The target is a bacterial (2Fe-2S)-binding protein.

Target sequence: MAKEKTWVATVAEIPPGRLHYVDIDGLPIALANVAGTIYAFGDSCRHEGGPLSAGVLIEDTVTCPWHGWTYSVRTGKAIVPPIGIRIPVYEVSVEEEDVFVVVDWPDG

Starting minibinder sequence: MKTLKEKLDYIYDKYKDNYDKMFDELFKLEKEYPFKYEGFDLKRYIKPMKALAEMFKDNPEYTKERAPIWFKNMVEVVAELEEELQ

Folding the sequences together gives this model.
């Protein structure tokens, strides 16, 4: 796996309690600021691909606005419904005012 | 005695045309019956639905289409958990 660290936003662009969308080379990613900690996860809801970044962030969970599926932003686990599925989560690095996401690209 | 699922369904059916009142009743129910089981907390379902309804308050047709689905997912989880407690 080839790890690539990509600048995605400034910290100011993602205030606490907010969601932020980025596209990293065709990979739709959502960022969530939970009380000053920024998490990154796949933006596509596992149900029908709804945009998680267009939904709501309540504490450390994100809820898709299409059908209300809810995931932990820390682990990616589906909480509603609790059916043993996950969305991908990505490592976030914050350097001063800059937010980076690390993506593990398949390399063959 | 009615189940939590039956109480939730009653509130939804009665107040689905008035979301502010519906959420008031849902939170009142949660305080009276703070149903918690294996990491489940009824507020975990009510708060996101209220936030979604508020987010789309200027697009009521979106909420009309989607809120029944949001509610159904909550009620189905509650029903499954109540059966496990029996």
């Amino acid at each position: 796996m080839a790890k690539e660290k990509t600048w995605v936003a400034t910290v100011a662009e993602i205030p606490p309690g907010r969601l932020h969308y980025v596209d990293i080379d065709g990979l739709p990613i959502a960022l969530a600021n939970v009380a000053g900690t920024i998490y990154a996860f796949g933006d596509s809801c596992r149900h029908e691909g709804g945009p998680l970044s267009a939904g709501v962030l309540i504490e450390d969970t994100v809820t898709c606005p299409w059908h209300g599926w809810t995931y932990s932003v820390r682990t990616g686990k589906a909480i509603v419904p609790p059916i043993g599925i996950r969305i991908p989560v990505y490592e976030v690095s914050v350097e001063e005012e800059d937010v980076f996401v690390v993506v593990d690209w398949p390399d063959g | 005695m009615k189940t939590l699922k039956e109480k939730l369904d009653y509130i939804y059916d009665k107040y689905k045309d008035n979301y502010d009142k519906m959420f008031d009743e849902l939170f009142k129910l949660e305080k009276e019956y703070p149903f918690k089981y294996e990491g489940f907390d009824l507020k975990r379902y009510i708060k996101p639905m209220k936030a979604l309804a508020e987010m789309f308050k200027d697009n009521p047709e979106y909420t009309k289409e989607r809120a029944p689905i949001w509610f159904k997912n909550m009620v189905e989880v509650v029903a499954e958990l109540e059966e496990e407690l029996q």

Every structure and outcome described here comes from structure prediction, with no experimental measurement of binding.

## Variant 1: L52G and I69V

The starting design is our first baseline. Its L52 rests against the target's G55, V56 and P65, and its I69 against the target's H67. With both shortened, the modelled interface deteriorates. No reliable binding pose emerges, so the new contacts are unknown. Lost hydrophobic surface is a plausible cause, as is glycine's tendency to weaken helices.

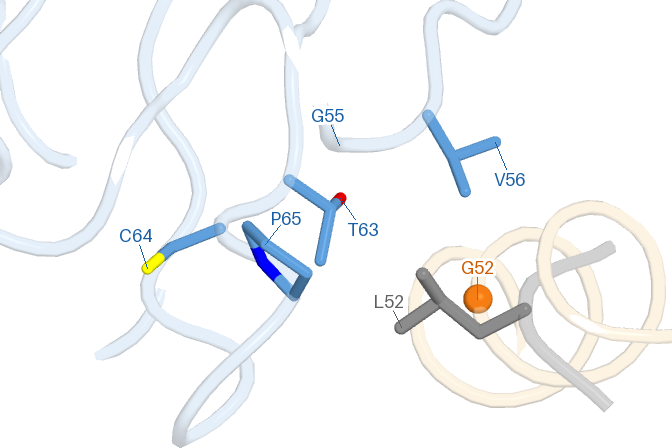
L52G near target G55, V56 and P65, with the old side chain gray, the new one orange and target residues blue. Only one of the repeated predictions is pictured each time, with dashes for its possible hydrogen bonds; a bond that most other predictions lack is treated as absent in the text.

## Variant 2: L52H and F56I

Binder L52 is now mutated together with F56, which shares its contact with target P65. This variant is a poorer predicted binder, again with an uncertain pose. A polar histidine and a smaller isoleucine may cover this largely nonpolar patch less well, though their effects cannot be separated.

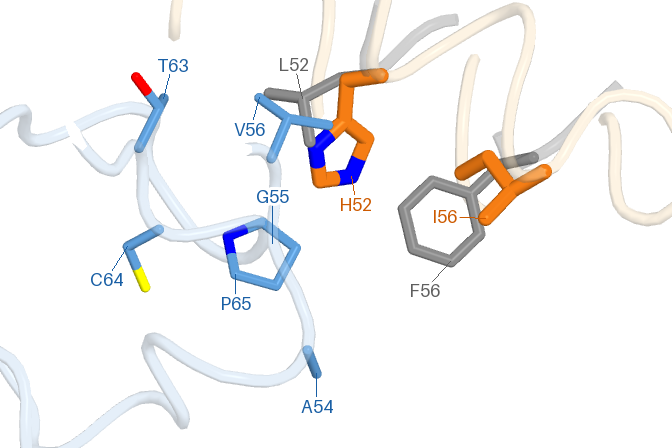
L52H and F56I, laid onto the earlier design's pose, near target G55, V56 and P65.

## Variant 3: R44M

R44, in the binder's third helix, lies against target I79. The predicted effect of methionine here is positive, and R44M joins the baseline. M44 touches the same isoleucine, so the contacts alone do not explain the gain. An uncharged, flexible chain may simply suit that neighbor in this pose.

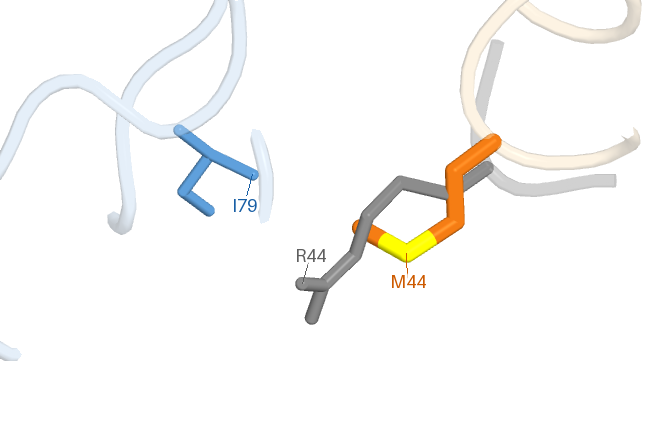
R44M beside target I79.

## Variant 4: P48V

Binder P48 sits within the third helix, touching target I58 and T63. With valine in its place, the modelled interface improves greatly, and the mutation is kept. V48 retains both contacts, while hydrogen bonds appear elsewhere: binder Y45 to the backbone of target G68, and binder R66 to target H67. Proline lacks the amide hydrogen that helical bonding requires, so removing it probably lets the helix settle better against the target.

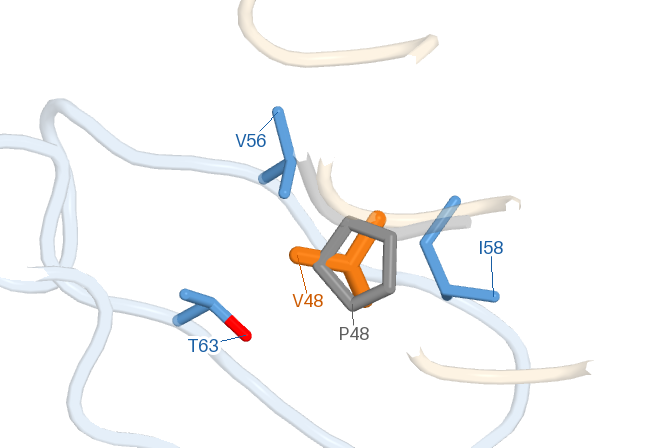
P48V with target V56, I58 and T63.

## Variant 5: Y62W

Y62, in the binder's fourth helix, hydrogen bonds to the backbone of target P65. Tryptophan makes a poorer predicted binder. It leans on target P65 and W66 but does not form that bond, which suggests that a well-placed hydroxyl is worth more here than a larger ring.

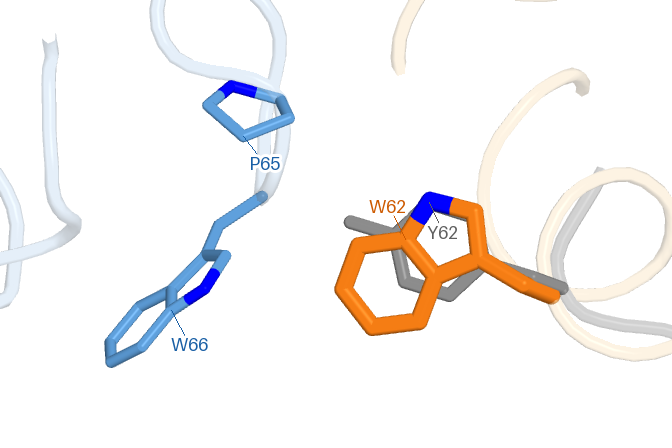
Y62W beside target P65 and W66.

## Variant 6: Y45L and F56W

Binder Y45 bonds to the backbone of target G68 and touches V80, while binder F56 covers target P65. After both mutations, the modelled interface deteriorates sharply. L45 only grazes target V80, and W56 hardly reaches P65. Despite a few new contacts elsewhere, binder W70 loses its bond to the P65 backbone, and binder R66 no longer stacks against target W66. Leucine has no polar side-chain group and tryptophan may fit badly, so either could be responsible.

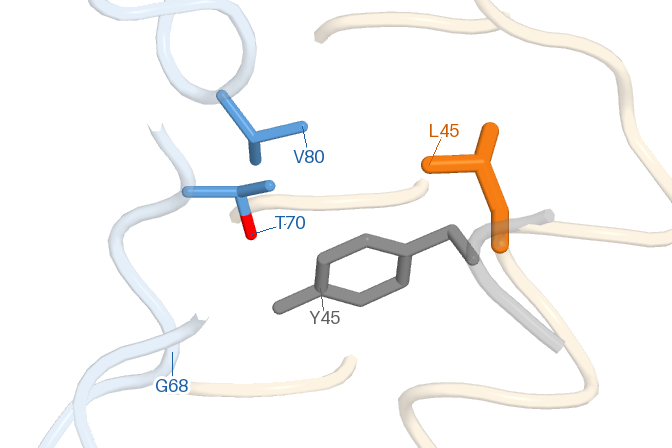
Y45L near target G68, T70 and V80.

## Variant 7: F56L

Here binder F56, the partner of target P65, is mutated alone. The predicted effect is negative. Leucine makes no consistent contact with the target. Aromatic faces pair well with proline rings, and phenylalanine seems to have the reach and shape this spot needs.

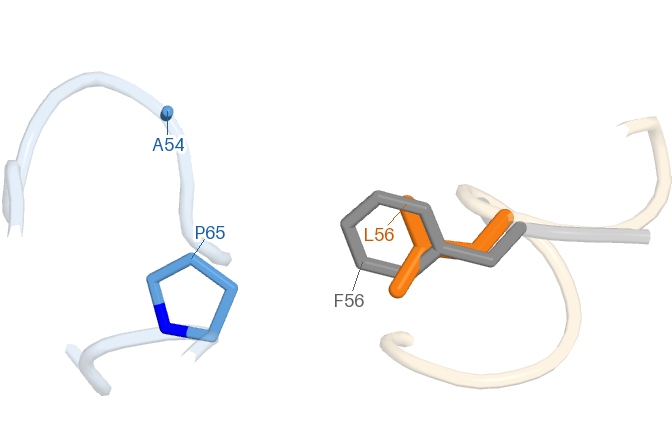
F56L near target A54 and P65.

## Variant 8: G39E and M44E

G39, in a binder loop, just brushes target I79, and binder M44 now lies against target I58, E59 and T61. With glutamate at both positions, the design is a poorer predicted binder. E39 gains a salt bridge to target K77 and fuller contact with I79, but E44 sits near the target's negatively charged E59. Repulsion and lost packing may outweigh the new bridge, although giving up a loop glycine could also cost something.

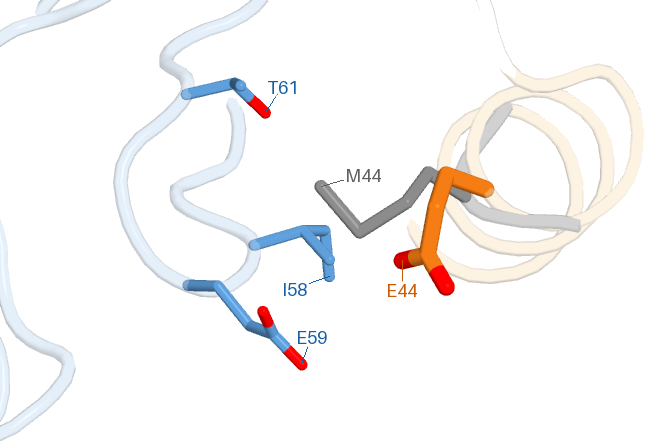
M44E near target I58, E59 and T61.

## Variant 9: V48A and M55K

Both sites are in the binder's third helix, where V48 touches target I58 and T63, and M55 touches target G55 and V56. The modelled interface improves, and the pair is carried forward. A48 keeps only the T63 contact, while K55 hydrogen bonds to the backbone of target A54 and G55. Binder K47, L52 and V77 pick up contacts with target I58, G55 and V80, respectively. Small, helix-favoring alanine may allow closer seating, and lysine can reach backbone carbonyls, but neither mutation can be credited alone.

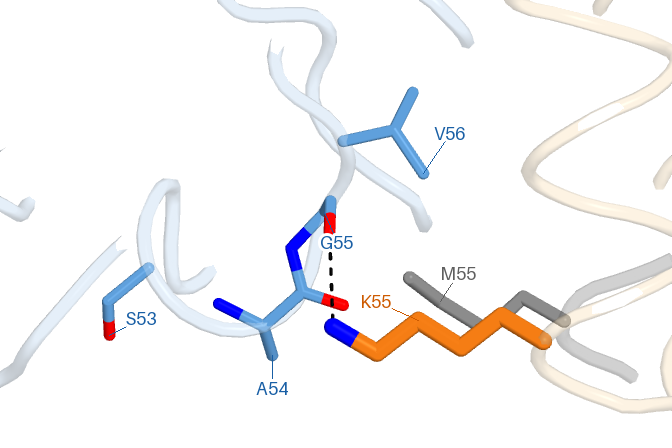
M55K beside target S53, A54, G55 and V56.

## Variant 10: Y45Q and V77T

Binder Y45 bonds to the target's G68 backbone and touches V80; binder V77, in the fourth helix, meets target V80 and P82. The predicted effect of the two mutations is positive, and both enter the baseline. Q45 trades the G68 bond for a hydrogen bond and close contact with target T70, while still touching V80. T77, shaped much like valine, keeps both contacts, and binder L81 now reaches target P82. The polar pairing with T70 is an attractive explanation, but it is not isolated here.

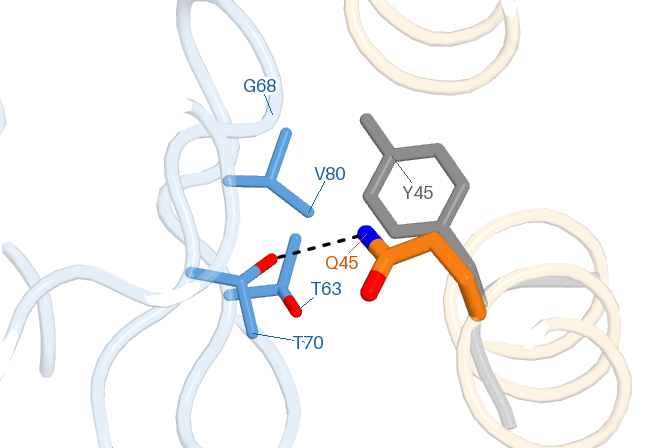
Y45Q among target T63, G68, T70 and V80.

## Variant 11: K55R

Binder K55 bonds to the backbone of target A54 and G55. Arginine leaves the modelled interface about as good as before, and the baseline keeps lysine. R55 bonds only to A54, so the G55 bond appears dispensable.

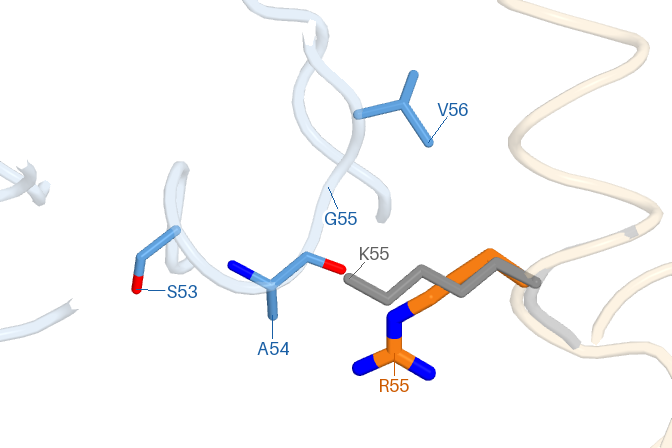
K55R beside target A54, G55 and V56.

## Variant 12: K55V

Valine removes both the charge of binder K55 and its ability to bond to target A54 and G55. The predicted effect is neutral, and K55 stays. V55 makes only glancing contact with target A54 and V56. Position 55 therefore looks tolerant, which cautions against attributing the gain in variant 9 to lysine's hydrogen bonds.

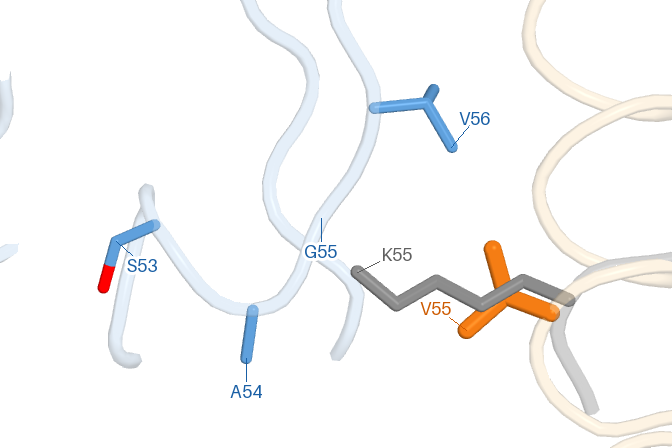
K55V beside target A54, G55 and V56.

## Variant 13: F40Y and F56M

F40, in a binder loop, rests on target I79 and V80, and binder F56 on target P65. With these mutations the modelled interface deteriorates. Y40 preserves both contacts, but M56 only skims target A54 and P65, and binder Q45 loses its bond to target T70. Weaker coverage of P65 would agree with the F56L result, though Y40 may contribute.

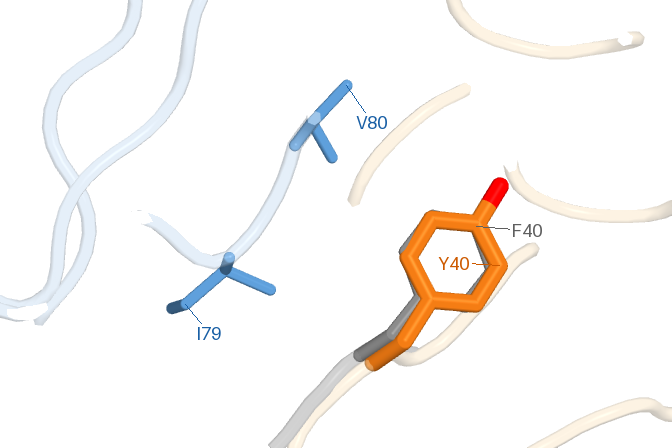
F40Y against target I79 and V80.

## Variant 14: R66Y

Binder R66 lies along target W66 and hydrogen bonds to both its backbone and target H67. The tyrosine variant is neither a better nor a poorer predicted binder, so arginine remains. Y66 gives up those bonds but sits against both target rings, and binder W70 gains a bond to the W66 backbone. These gains may offset the losses.

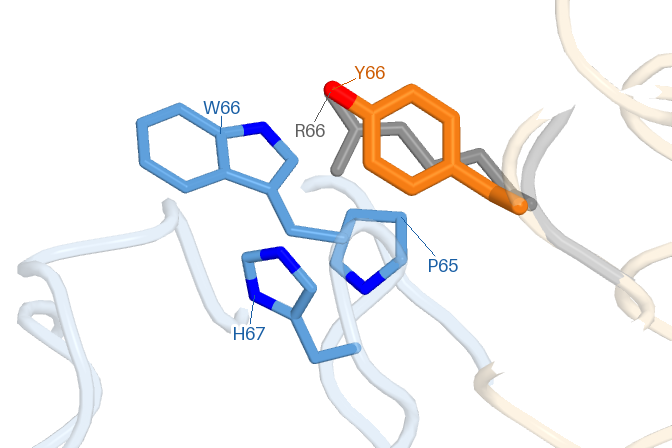
R66Y with target P65, W66 and H67.

## Variant 15: K47R and R66I

Binder K47 touches target I58, while binder R66 engages target W66 and H67. Together, the mutations have a negative predicted effect. R47 keeps the I58 contact and adds a salt bridge to target E59, but I66 touches only W66. Binder Y62 gains contact with target P65, whereas binder W70 loses its bond to that residue's backbone. Isoleucine may be too short to serve both target rings as arginine and tyrosine do, though a cost from R47 cannot be excluded.

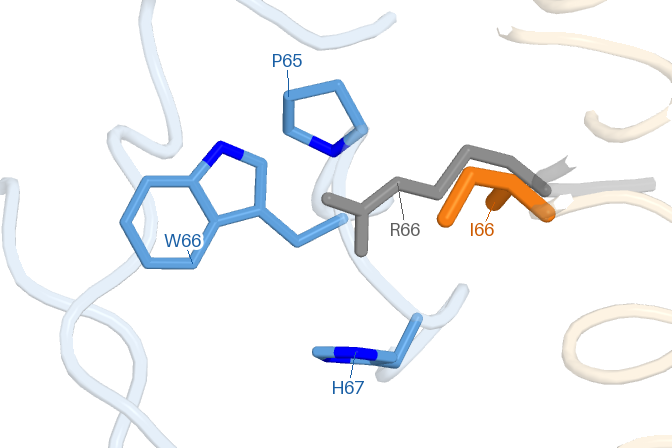
R66I with target P65, W66 and H67.

## Variant 16: E80K

E80, late in the binder's fourth helix, touches target P82. Reversing its charge has no clear predicted effect, and the baseline stands. K80 makes the same contact, which probably depends on the nonpolar stem that both side chains share.

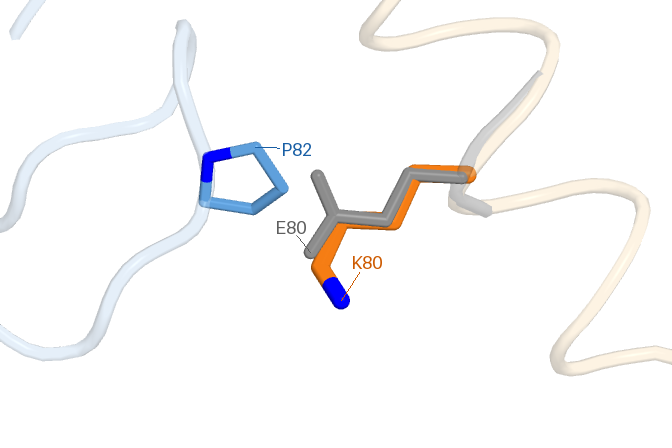
E80K beside target P82.

## Variant 17: M44R and I69Q

Binder M44 contacts target I58 and E59, and binder I69 contacts target H67. The modelled interface holds roughly level with these mutations, and neither is adopted. R44 touches target I58, E59 and T61, while Q69 still meets H67. Elsewhere, binder D41 comes near the like-charged target E59, and binder R66 loses its bond to the target's W66 backbone. Methionine's earlier advantage may have depended on a pose facing target I79, or the two mutations may offset each other.

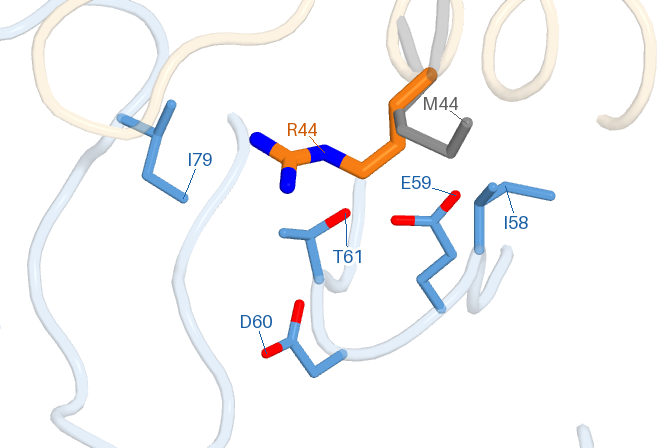
M44R near target I58, E59, T61 and I79.

## Variant 18: T77Y

Binder T77 fits against target V80 and P82. Tyrosine yields a far poorer predicted binder. Y77 retains only P82, and two other contacts disappear: binder F40 with target I79, and binder L81 with target P82. The large ring probably pushes the binder away from this target loop.

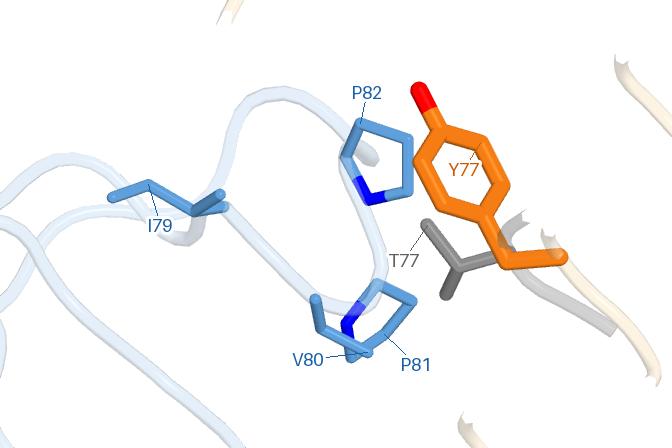
T77Y at the target loop of I79, V80, P81 and P82.

## Variant 19: T77S

Serine removes a methyl group from binder T77, next to target V80 and P82. The modelled interface neither improves nor deteriorates appreciably, so threonine is retained. S77 keeps both contacts, consistent with a site where being small matters more than exact shape.

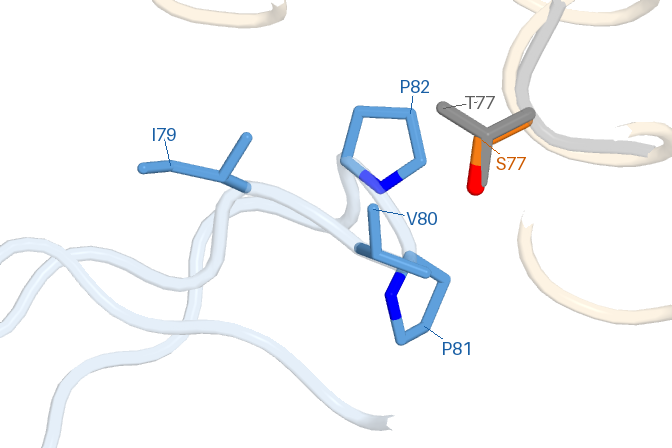
T77S at the target loop of I79, V80, P81 and P82.

## The final design

The best design overall is variant 10, which differs from the start by R44M, Y45Q, P48A, M55K and V77T. It is a far better predicted binder than the starting design, and its interface is modelled with confidence.

Final sequence: MKTLKEKLDYIYDKYKDNYDKMFDELFKLEKEYPFKYEGFDLKMQIKAMKALAEKFKDNPEYTKERAPIWFKNMVETVAELEEELQ

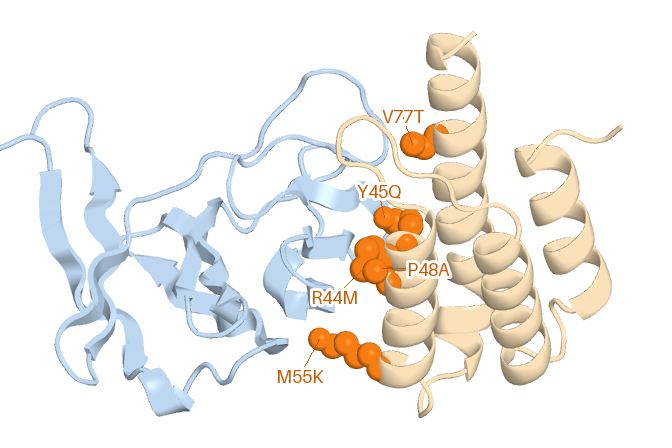
The final complex, with the target pale blue, the binder pale orange and side chains that differ from the start as orange spheres.

## What this target wants

The predictions favor a binder that closely surrounds the target's P65, W66 and H67 loop. Phenylalanine at binder position 56 and tyrosine at 62 each outperform a single replacement, apparently by covering target P65 and bonding to its backbone, respectively. Binder L52 adds hydrophobic cover, although it is only ever mutated alongside another residue. Position 66 accepts arginine or tyrosine, both able to engage target W66 and H67. Binder W70 and N73 supply further bonds to this loop's backbone, but neither is tested by mutation.

On either side, the models favor modest side chains. Binder position 48, facing target T63, does well with alanine or valine, and position 77, facing target V80 and P82, with threonine or serine. At position 45, the best design has a glutamine that bonds to target T70, while binder F40 and M44 cover target I79 and I58. Positions 55 and 80 tolerate changes in charge.

The predictions argue against proline at binder position 48, a bulky ring at 77 and, less certainly, an acidic residue at 44 near target E59. An added salt bridge is no guarantee of progress, since both variants that gain one lose more elsewhere in the predicted complex.